Side-chain requirements for a minibinder against an eIF4G3-like protein

The target is a eukaryotic translation initiation factor 4 gamma 3-like protein from Euteleostomi, possibly a single domain of it: MADSSSFRVDTAVIKQRVPILLKYLDSDTEKELQALYALQASIVKLDQPPNLLRMFFDCLYDEEVISEDAFYKWESSKDPAEQNGKGVALKSVTAFFTWLREAEEESEDN

The starting design is an 81-residue minibinder: EISEILKAVIKLFKENEGDKSVEKIIKSASSDEELKYKILQYTEDILIKYVDDDDDGDDDIDDSLFRIILIALFFLFIKPN

Computed backbone of the complex, before any changes:
Amino acid sequence: MADSSSFRVDTAVIKQRVPILLKYLDSDTEKELQALYALQASIVKLDQPPNLLRMFFDCLYDEEVISEDAFYKWESSKDPAEQNGKGVALKSVTAFFTWLREAEEESEDN
Amino acid sequence: EISEILKAVIKLFKENEGDKSVEKIIKSASSDEELKYKILQYTEDILIKYVDDDDDGDDDIDDSLFRIILIALFFLFIKPN
Repeated sequence: MADSSSFRVDTAVIKQRVPILLKYLDSDTEKELQALYALQASIVKLDQPPNLLRMFFDCLYDEEVISEDAFYKWESSKDPAEQNGKGVALKSVTAFFTWLREAEEESEDN
Repeated sequence: EISEILKAVIKLFKENEGDKSVEKIIKSASSDEELKYKILQYTEDILIKYVDDDDDGDDDIDDSLFRIILIALFFLFIKPN
């Protein structure tokens, strides 16, 4: 299976480019959602390498490029134009969303 | 030899922008690392152009090109394991 190949996210490059990403996204959840759709399409064009999407989600969240709201909107979206590869993508990031929800549910710290 | 990721980015630009600008970049680079960097800058220059365009005028901006630029940018964030 053209699987596991061996792609990783280049976090150093992403970190260097965070300022321009933030300038474009401008904390606009809709633009962040469009970026996630582009990422989904990127994964499809690479033949759905396993783990790659989750690695992107981890990095984009950690660098605060994409907000939690945008991730949840992408997760729940039923936009018929953006469903290509969505089933595989959702399965590949199940652990990310489980982690994200658990972190938020433990918001009792003072 | 151009990596699989760089081949995908080049194909993406050839399908949407024609190959003039990308061909010049390919010819100017002496290594895959230099090629990746030049294509990354080219992609970002296009993105900045869209961000800095204050004219939201009546002209139909090609939203599909915008999607293509983001896809290319994400490809350029990938490296072999």

The site is mostly helical. In the starting design, the binder's third helix lies along target Arg17, Ile20, Lys23 and Tyr24. Its fourth helix covers a largely nonpolar surface that includes target Ala35, Ala38, Leu39, Leu46 and Phe56, and its C-terminal end forms backbone hydrogen bonds with target Ser6, Arg8 and Asp10. All structures and binding effects described here are computed, and none is measured. Each step mutates the binder and is compared with the best design so far.

Step 1. L6V/E44D/I71E leaves predicted affinity about the same, and the starting design is retained. Binder position 6 has no steady target contact with either residue. Asp44 keeps the salt bridge to target Arg17 but no longer reaches Ile20. Binder Ile71 lies against target Ala38, Ala41, Ser42 and Lys45, whereas Glu71 packs only on Ala38, with a backbone hydrogen bond to Ser42 and a salt bridge to Lys45. The new charge pair may offset the lost packing.

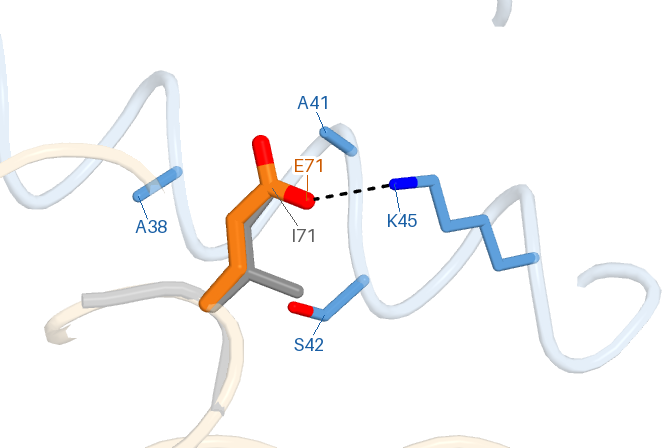
I71E beside target Ala38, Ala41, Ser42 and Lys45, with the old side chain in gray, the new one in orange and target residues in blue. Each close-up shows one of several predicted models, with close polar atoms joined by dashes; some don't hold up in repeat predictions, and the text doesn't count them.

Step 2. With I48L, predicted affinity is essentially unchanged, so the mutation is set aside. Both isomers rest against target Ile20 from the third helix, and moving the branch point seems to matter little. A salt bridge appears between binder Asp54 and target Lys31 without evident benefit.

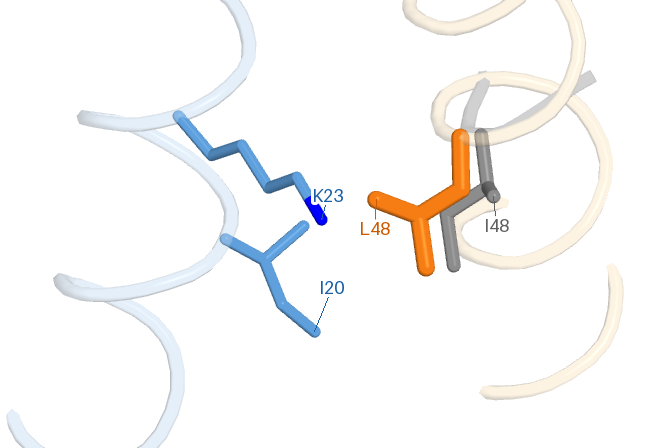
I48L with target Ile20 and Lys23.

Step 3. L47M gives a better predicted binder, which becomes the best design so far. In the third helix, Leu47 touches only target Tyr24, while Met47 also reaches Ile20 and Leu21. The longer, flexible, unbranched side chain probably fits this nonpolar patch more fully. Binder Phe66 also gains a backbone hydrogen bond to target Tyr24 and packing against Lys31 and Gln34.

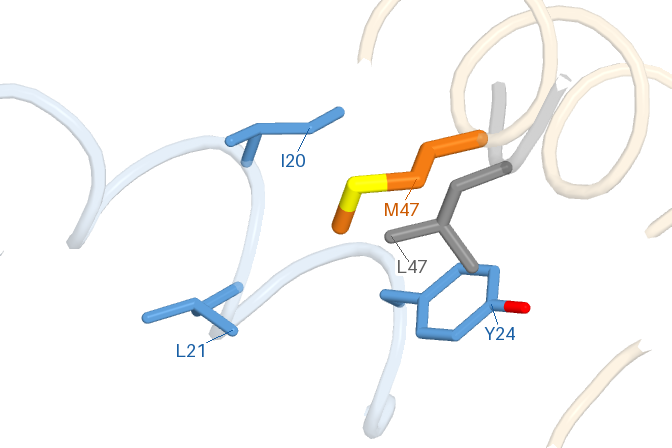
L47M with target Ile20, Leu21 and Tyr24.

Step 4. Predicted affinity rises with I5P/I48L/K79V, and all three mutations are carried forward. Pro5 keeps the first helix in contact with target Phe7, and Leu48 packs against Ile20, which Ile48 now only grazes. In the binder's strand, Val79 preserves the backbone pairing with target Arg8 while removing a positive charge from beside it. Relief of that repulsion, together with valine's preference for strands, is a plausible explanation, although no mutation is isolated here. Binder Ile78 also gains contact with target Leu46.

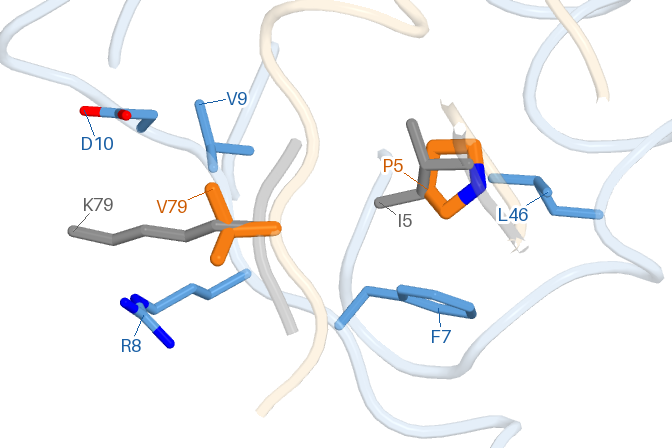
K79V and I5P with target Phe7, Arg8, Val9, Asp10 and Leu46.

Step 5. E1S/K36R is predicted to stabilize the complex, and the pair joins the best design so far. Neither residue at binder position 1 makes steady contact with the target. Lys36, in the third helix, has by now lost its initial salt bridge to target Asp10, and Arg36 restores it. Arginine's reach and broad guanidinium group may hold the carboxylate more reliably, though a contribution from Ser1 cannot be excluded.

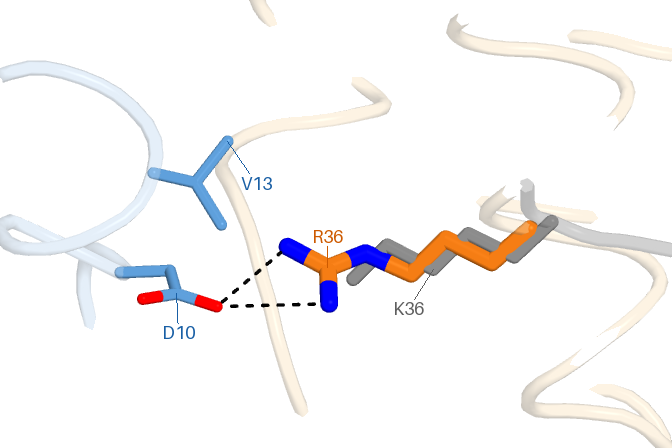
K36R with target Asp10 and Val13.

Step 6. Y50H/I69L has little effect on predicted affinity and is not adopted. Binder His50 lies against target Tyr24, as Tyr50 does, and adds a hydrogen bond to it, but Leu69 withdraws to the margin of the same ring. Binder Arg67 also loses its contacts with target Gln34 and Ala38. These gains and losses may cancel.

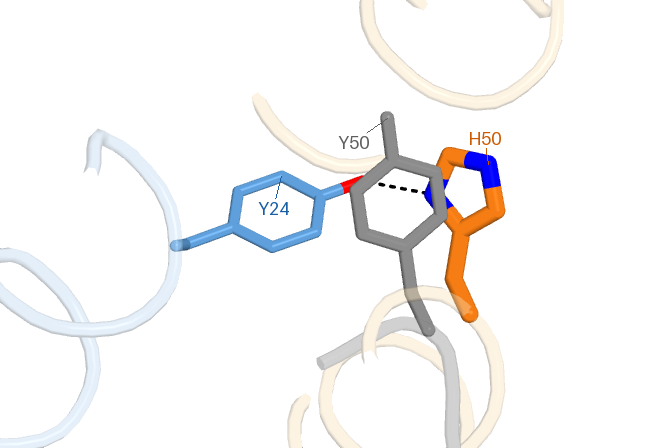
Y50H with target Tyr24.

Step 7. A8I/A29S/Y50H is about level by the score, so the step 5 design stands. Binder His50 again forms a hydrogen bond to target Tyr24. Ile8, in the first helix, only brushes target Lys45 and Leu46, and loop position 29 stays off the interface. The added nonpolar bulk seems too peripheral to help.

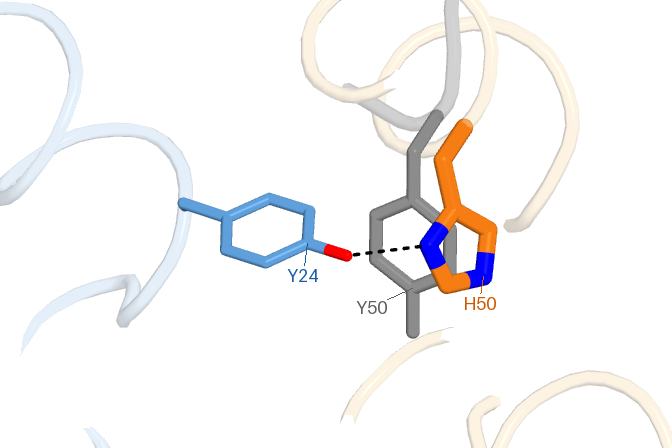
Y50H next to target Tyr24.

Step 8. Predicted affinity holds steady with Y37E, which is not kept. Although binder position 37 belongs to the third helix, neither tyrosine nor glutamate makes steady contact with the target, which probably explains why so large a chemical change is tolerated.

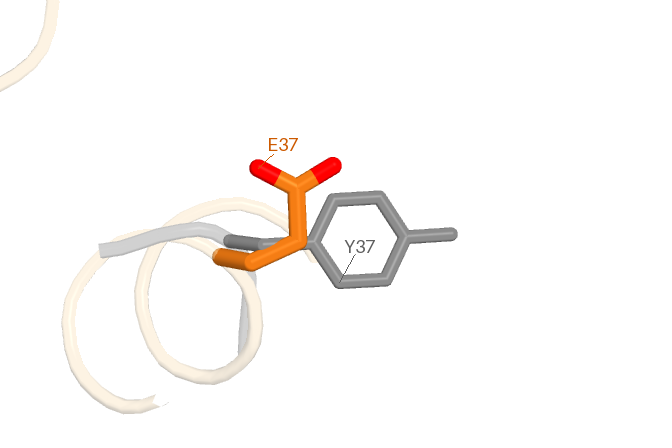
Y37E, with no target residue near enough to be drawn.

Step 9. D56G/I69L makes no appreciable difference to predicted affinity and is dropped. Binder position 56 is in a loop with no steady target contact, and Leu69 this time packs against target Tyr24 as Ile69 does. As in step 6, binder Arg67 releases target Gln34 and Ala38, suggesting that these contacts contribute little.

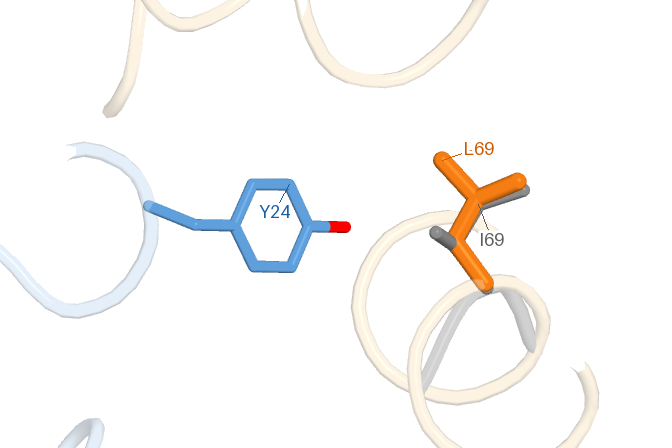
I69L with target Tyr24.

Step 10. Predicted affinity falls sharply with I71G/F75N, and the pair is rejected. Both positions are in the fourth helix. Gly71 scarcely reaches target Ala38 and Ser42, and Asn75 trades the phenyl ring's packing against Ser42, Lys45 and Leu46 for a hydrogen bond to Ser42. Binder Val22 and Ile26 come into contact with the target while Pro5 leaves it, which suggests a rearrangement. Lost nonpolar surface and glycine's low helix propensity could both contribute.

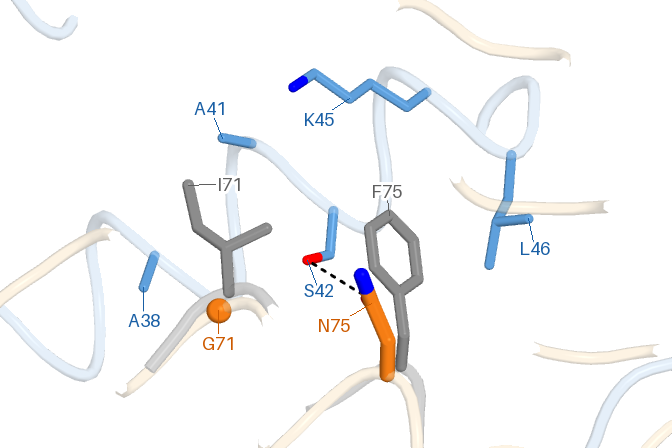
F75N and I71G with target Ala38, Ala41, Ser42, Lys45 and Leu46.

Step 11. L48V/Y50W/I78L yields a poorer predicted binder and is discarded. The shorter Val48 makes only glancing contact with target Ile20, and Trp50 stays on Tyr24 without finding new partners. In the strand, Leu78 retains target Leu52 and Phe56 but loses Phe7 and Leu46. The β-branched isoleucine may suit both the strand and this pocket better, but the three effects cannot be separated.

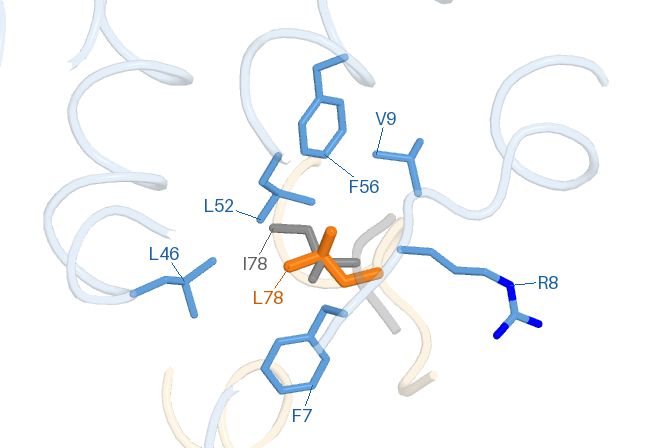
I78L with target Phe7, Leu46, Leu52 and Phe56.

Step 12. Predicted affinity decreases with L48A/V51A/L70F, so none of the three is retained. Ala48 hardly reaches target Ile20, and Ala51 keeps Lys23 but loses Tyr24. In the fourth helix, Phe70 adds target Leu21 and Leu25 to the Tyr24 and Ala35 contacts of Leu70. Either this wider contact fails to repay the thinner packing along the third helix, or the ring itself fits poorly.

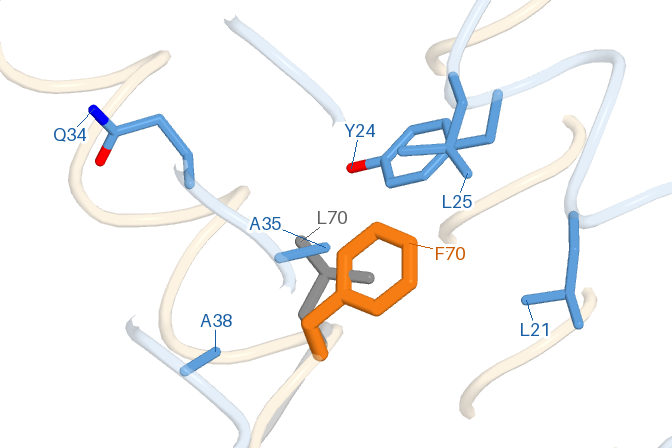
L70F with target Leu21, Tyr24, Leu25 and Ala35.

Step 13. L70K is predicted to destabilize the complex, and binder Leu70 stays. Lysine replaces the packing on target Tyr24 with a hydrogen bond and extends along Gln34, Ala35 and Ala38, but finds no salt bridge. Neighboring binder residues Phe66 and Arg67 also lose contacts. The likely cost is an unpaired charge in a mostly nonpolar part of the interface.

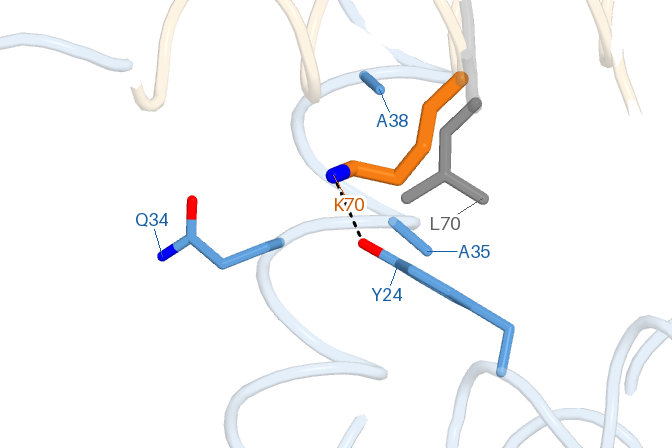
L70K with target Tyr24, Gln34, Ala35 and Ala38.

Step 14. E44D/F77D is inferior by the score and is not taken forward. Binder Asp44 preserves the salt bridge to target Arg17, as it does without apparent penalty in step 1, so suspicion falls on position 77 at the end of the fourth helix. Asp77 keeps the backbone hydrogen bond to target Asp10 but loses Val13 and Leu21. It also sets a carboxylate against nonpolar Ile14 and Phe56, where shedding water is probably costly.

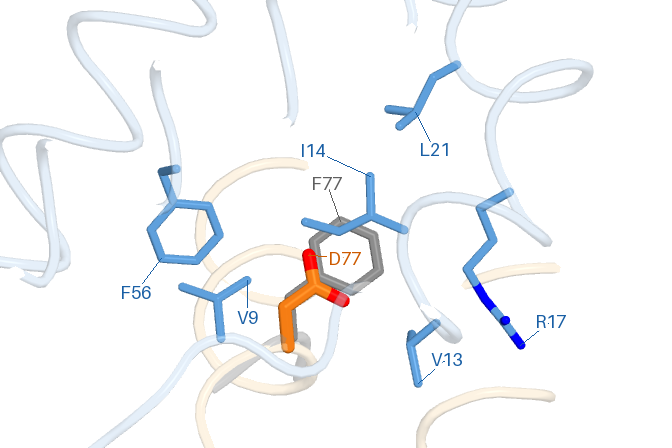
F77D with target Val13, Ile14, Leu21 and Phe56.

Step 15. E44I/F75H gives a much poorer predicted binder and is rejected. Binder Ile44 still lies against target Arg17 but cannot pair with its charge. His75 keeps the packing against target Ser42, Lys45 and Leu46 and adds a hydrogen bond to the Ser42 backbone. The contacts hardly account for so large a drop. A more polar ring at position 75, the loss of a polar partner for Arg17, or both may be responsible.

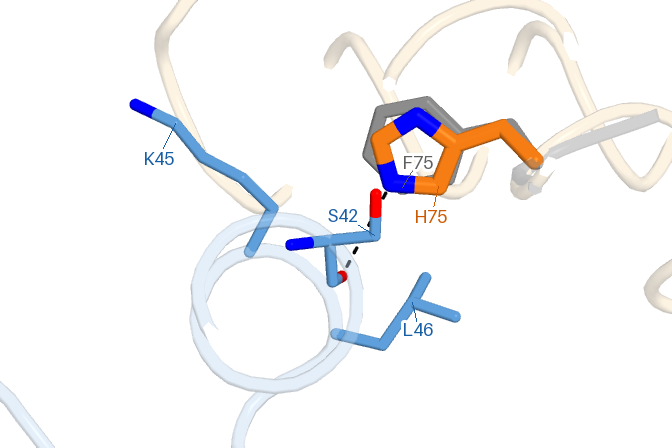
F75H with target Ser42, Lys45 and Leu46.

Step 16. Y50H alone leaves predicted affinity much as it is, and binder Tyr50 is retained. Here the histidine makes only slight contact with target Tyr24, without the hydrogen bond of steps 6 and 7. The similar outcomes suggest that neither that bond nor close packing at this position matters much.

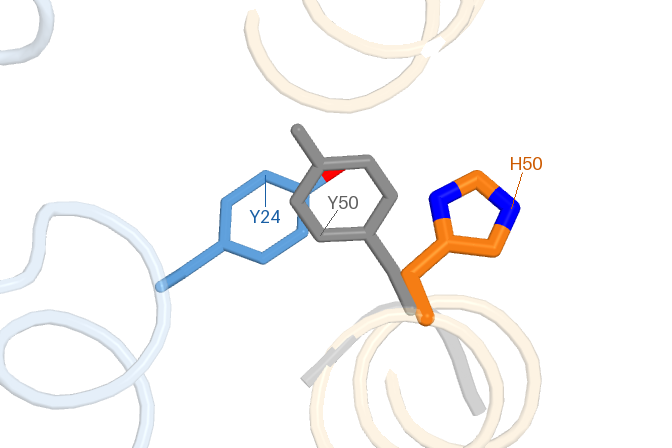
Y50H on its own, with target Tyr24.

Step 17. E44T produces no clear change in predicted affinity and is not adopted. Binder Thr44 replaces the salt bridge and packing at target Arg17 with a hydrogen bond, while binder Leu40 and Val51 gain contact with target Val13 and Ile20, respectively. The salt bridge therefore appears dispensable. This points toward F75H in step 15, although isoleucine, unlike threonine, offers Arg17 no side-chain hydrogen bond.

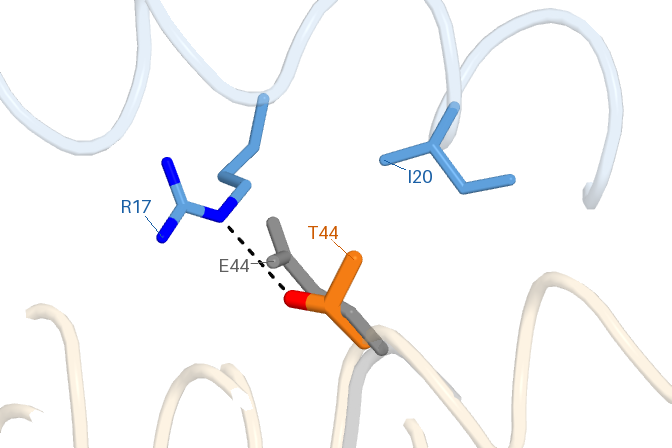
E44T with target Arg17 and Ile20.

The best design overall is that of step 5, carrying E1S/I5P/K36R/L47M/I48L/K79V. It is a far better predicted binder than the starting design, and its interface is modelled with confidence.

Final sequence: SISEPLKAVIKLFKENEGDKSVEKIIKSASSDEELRYKILQYTEDIMLKYVDDDDDGDDDIDDSLFRIILIALFFLFIVPN

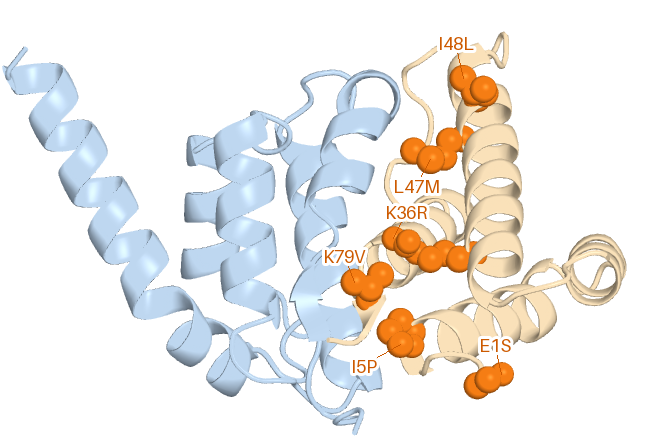
The whole final complex, with the target in pale blue, the binder in pale orange and the side chains that differ from the start as orange spheres.

The predictions favor a nonpolar core supplied by the binder's fourth helix and strand: Leu70 against target Tyr24 and Ala35, Phe75 against Ser42, Lys45 and Leu46, Phe77 against Val13, Ile14, Leu21 and Phe56, and Ile78 against Phe7, Leu46, Leu52 and Phe56. Binder Phe74 also packs broadly here, but is never varied. On the third helix they favor methionine at position 47 and, less certainly, side chains large enough at 48 and 51 to cover target Ile20 and Tyr24. Near the target's strand, the favored combination retains backbone pairing, with uncharged valine at binder position 79 beside Arg8 and arginine at 36 opposite Asp10.

Binder position 44 accepts glutamate, aspartate or threonine facing target Arg17, position 71 appears to tolerate glutamate beside Lys45, and positions 37, 50 and 69 accept the replacements tested singly or in neutral combinations. The predictions argue against lysine at binder position 70 and, from combined mutations, against glycine at 71 and polar or charged residues at 75 and 77. Above all, they disfavor giving up nonpolar packing in the core for a new hydrogen bond.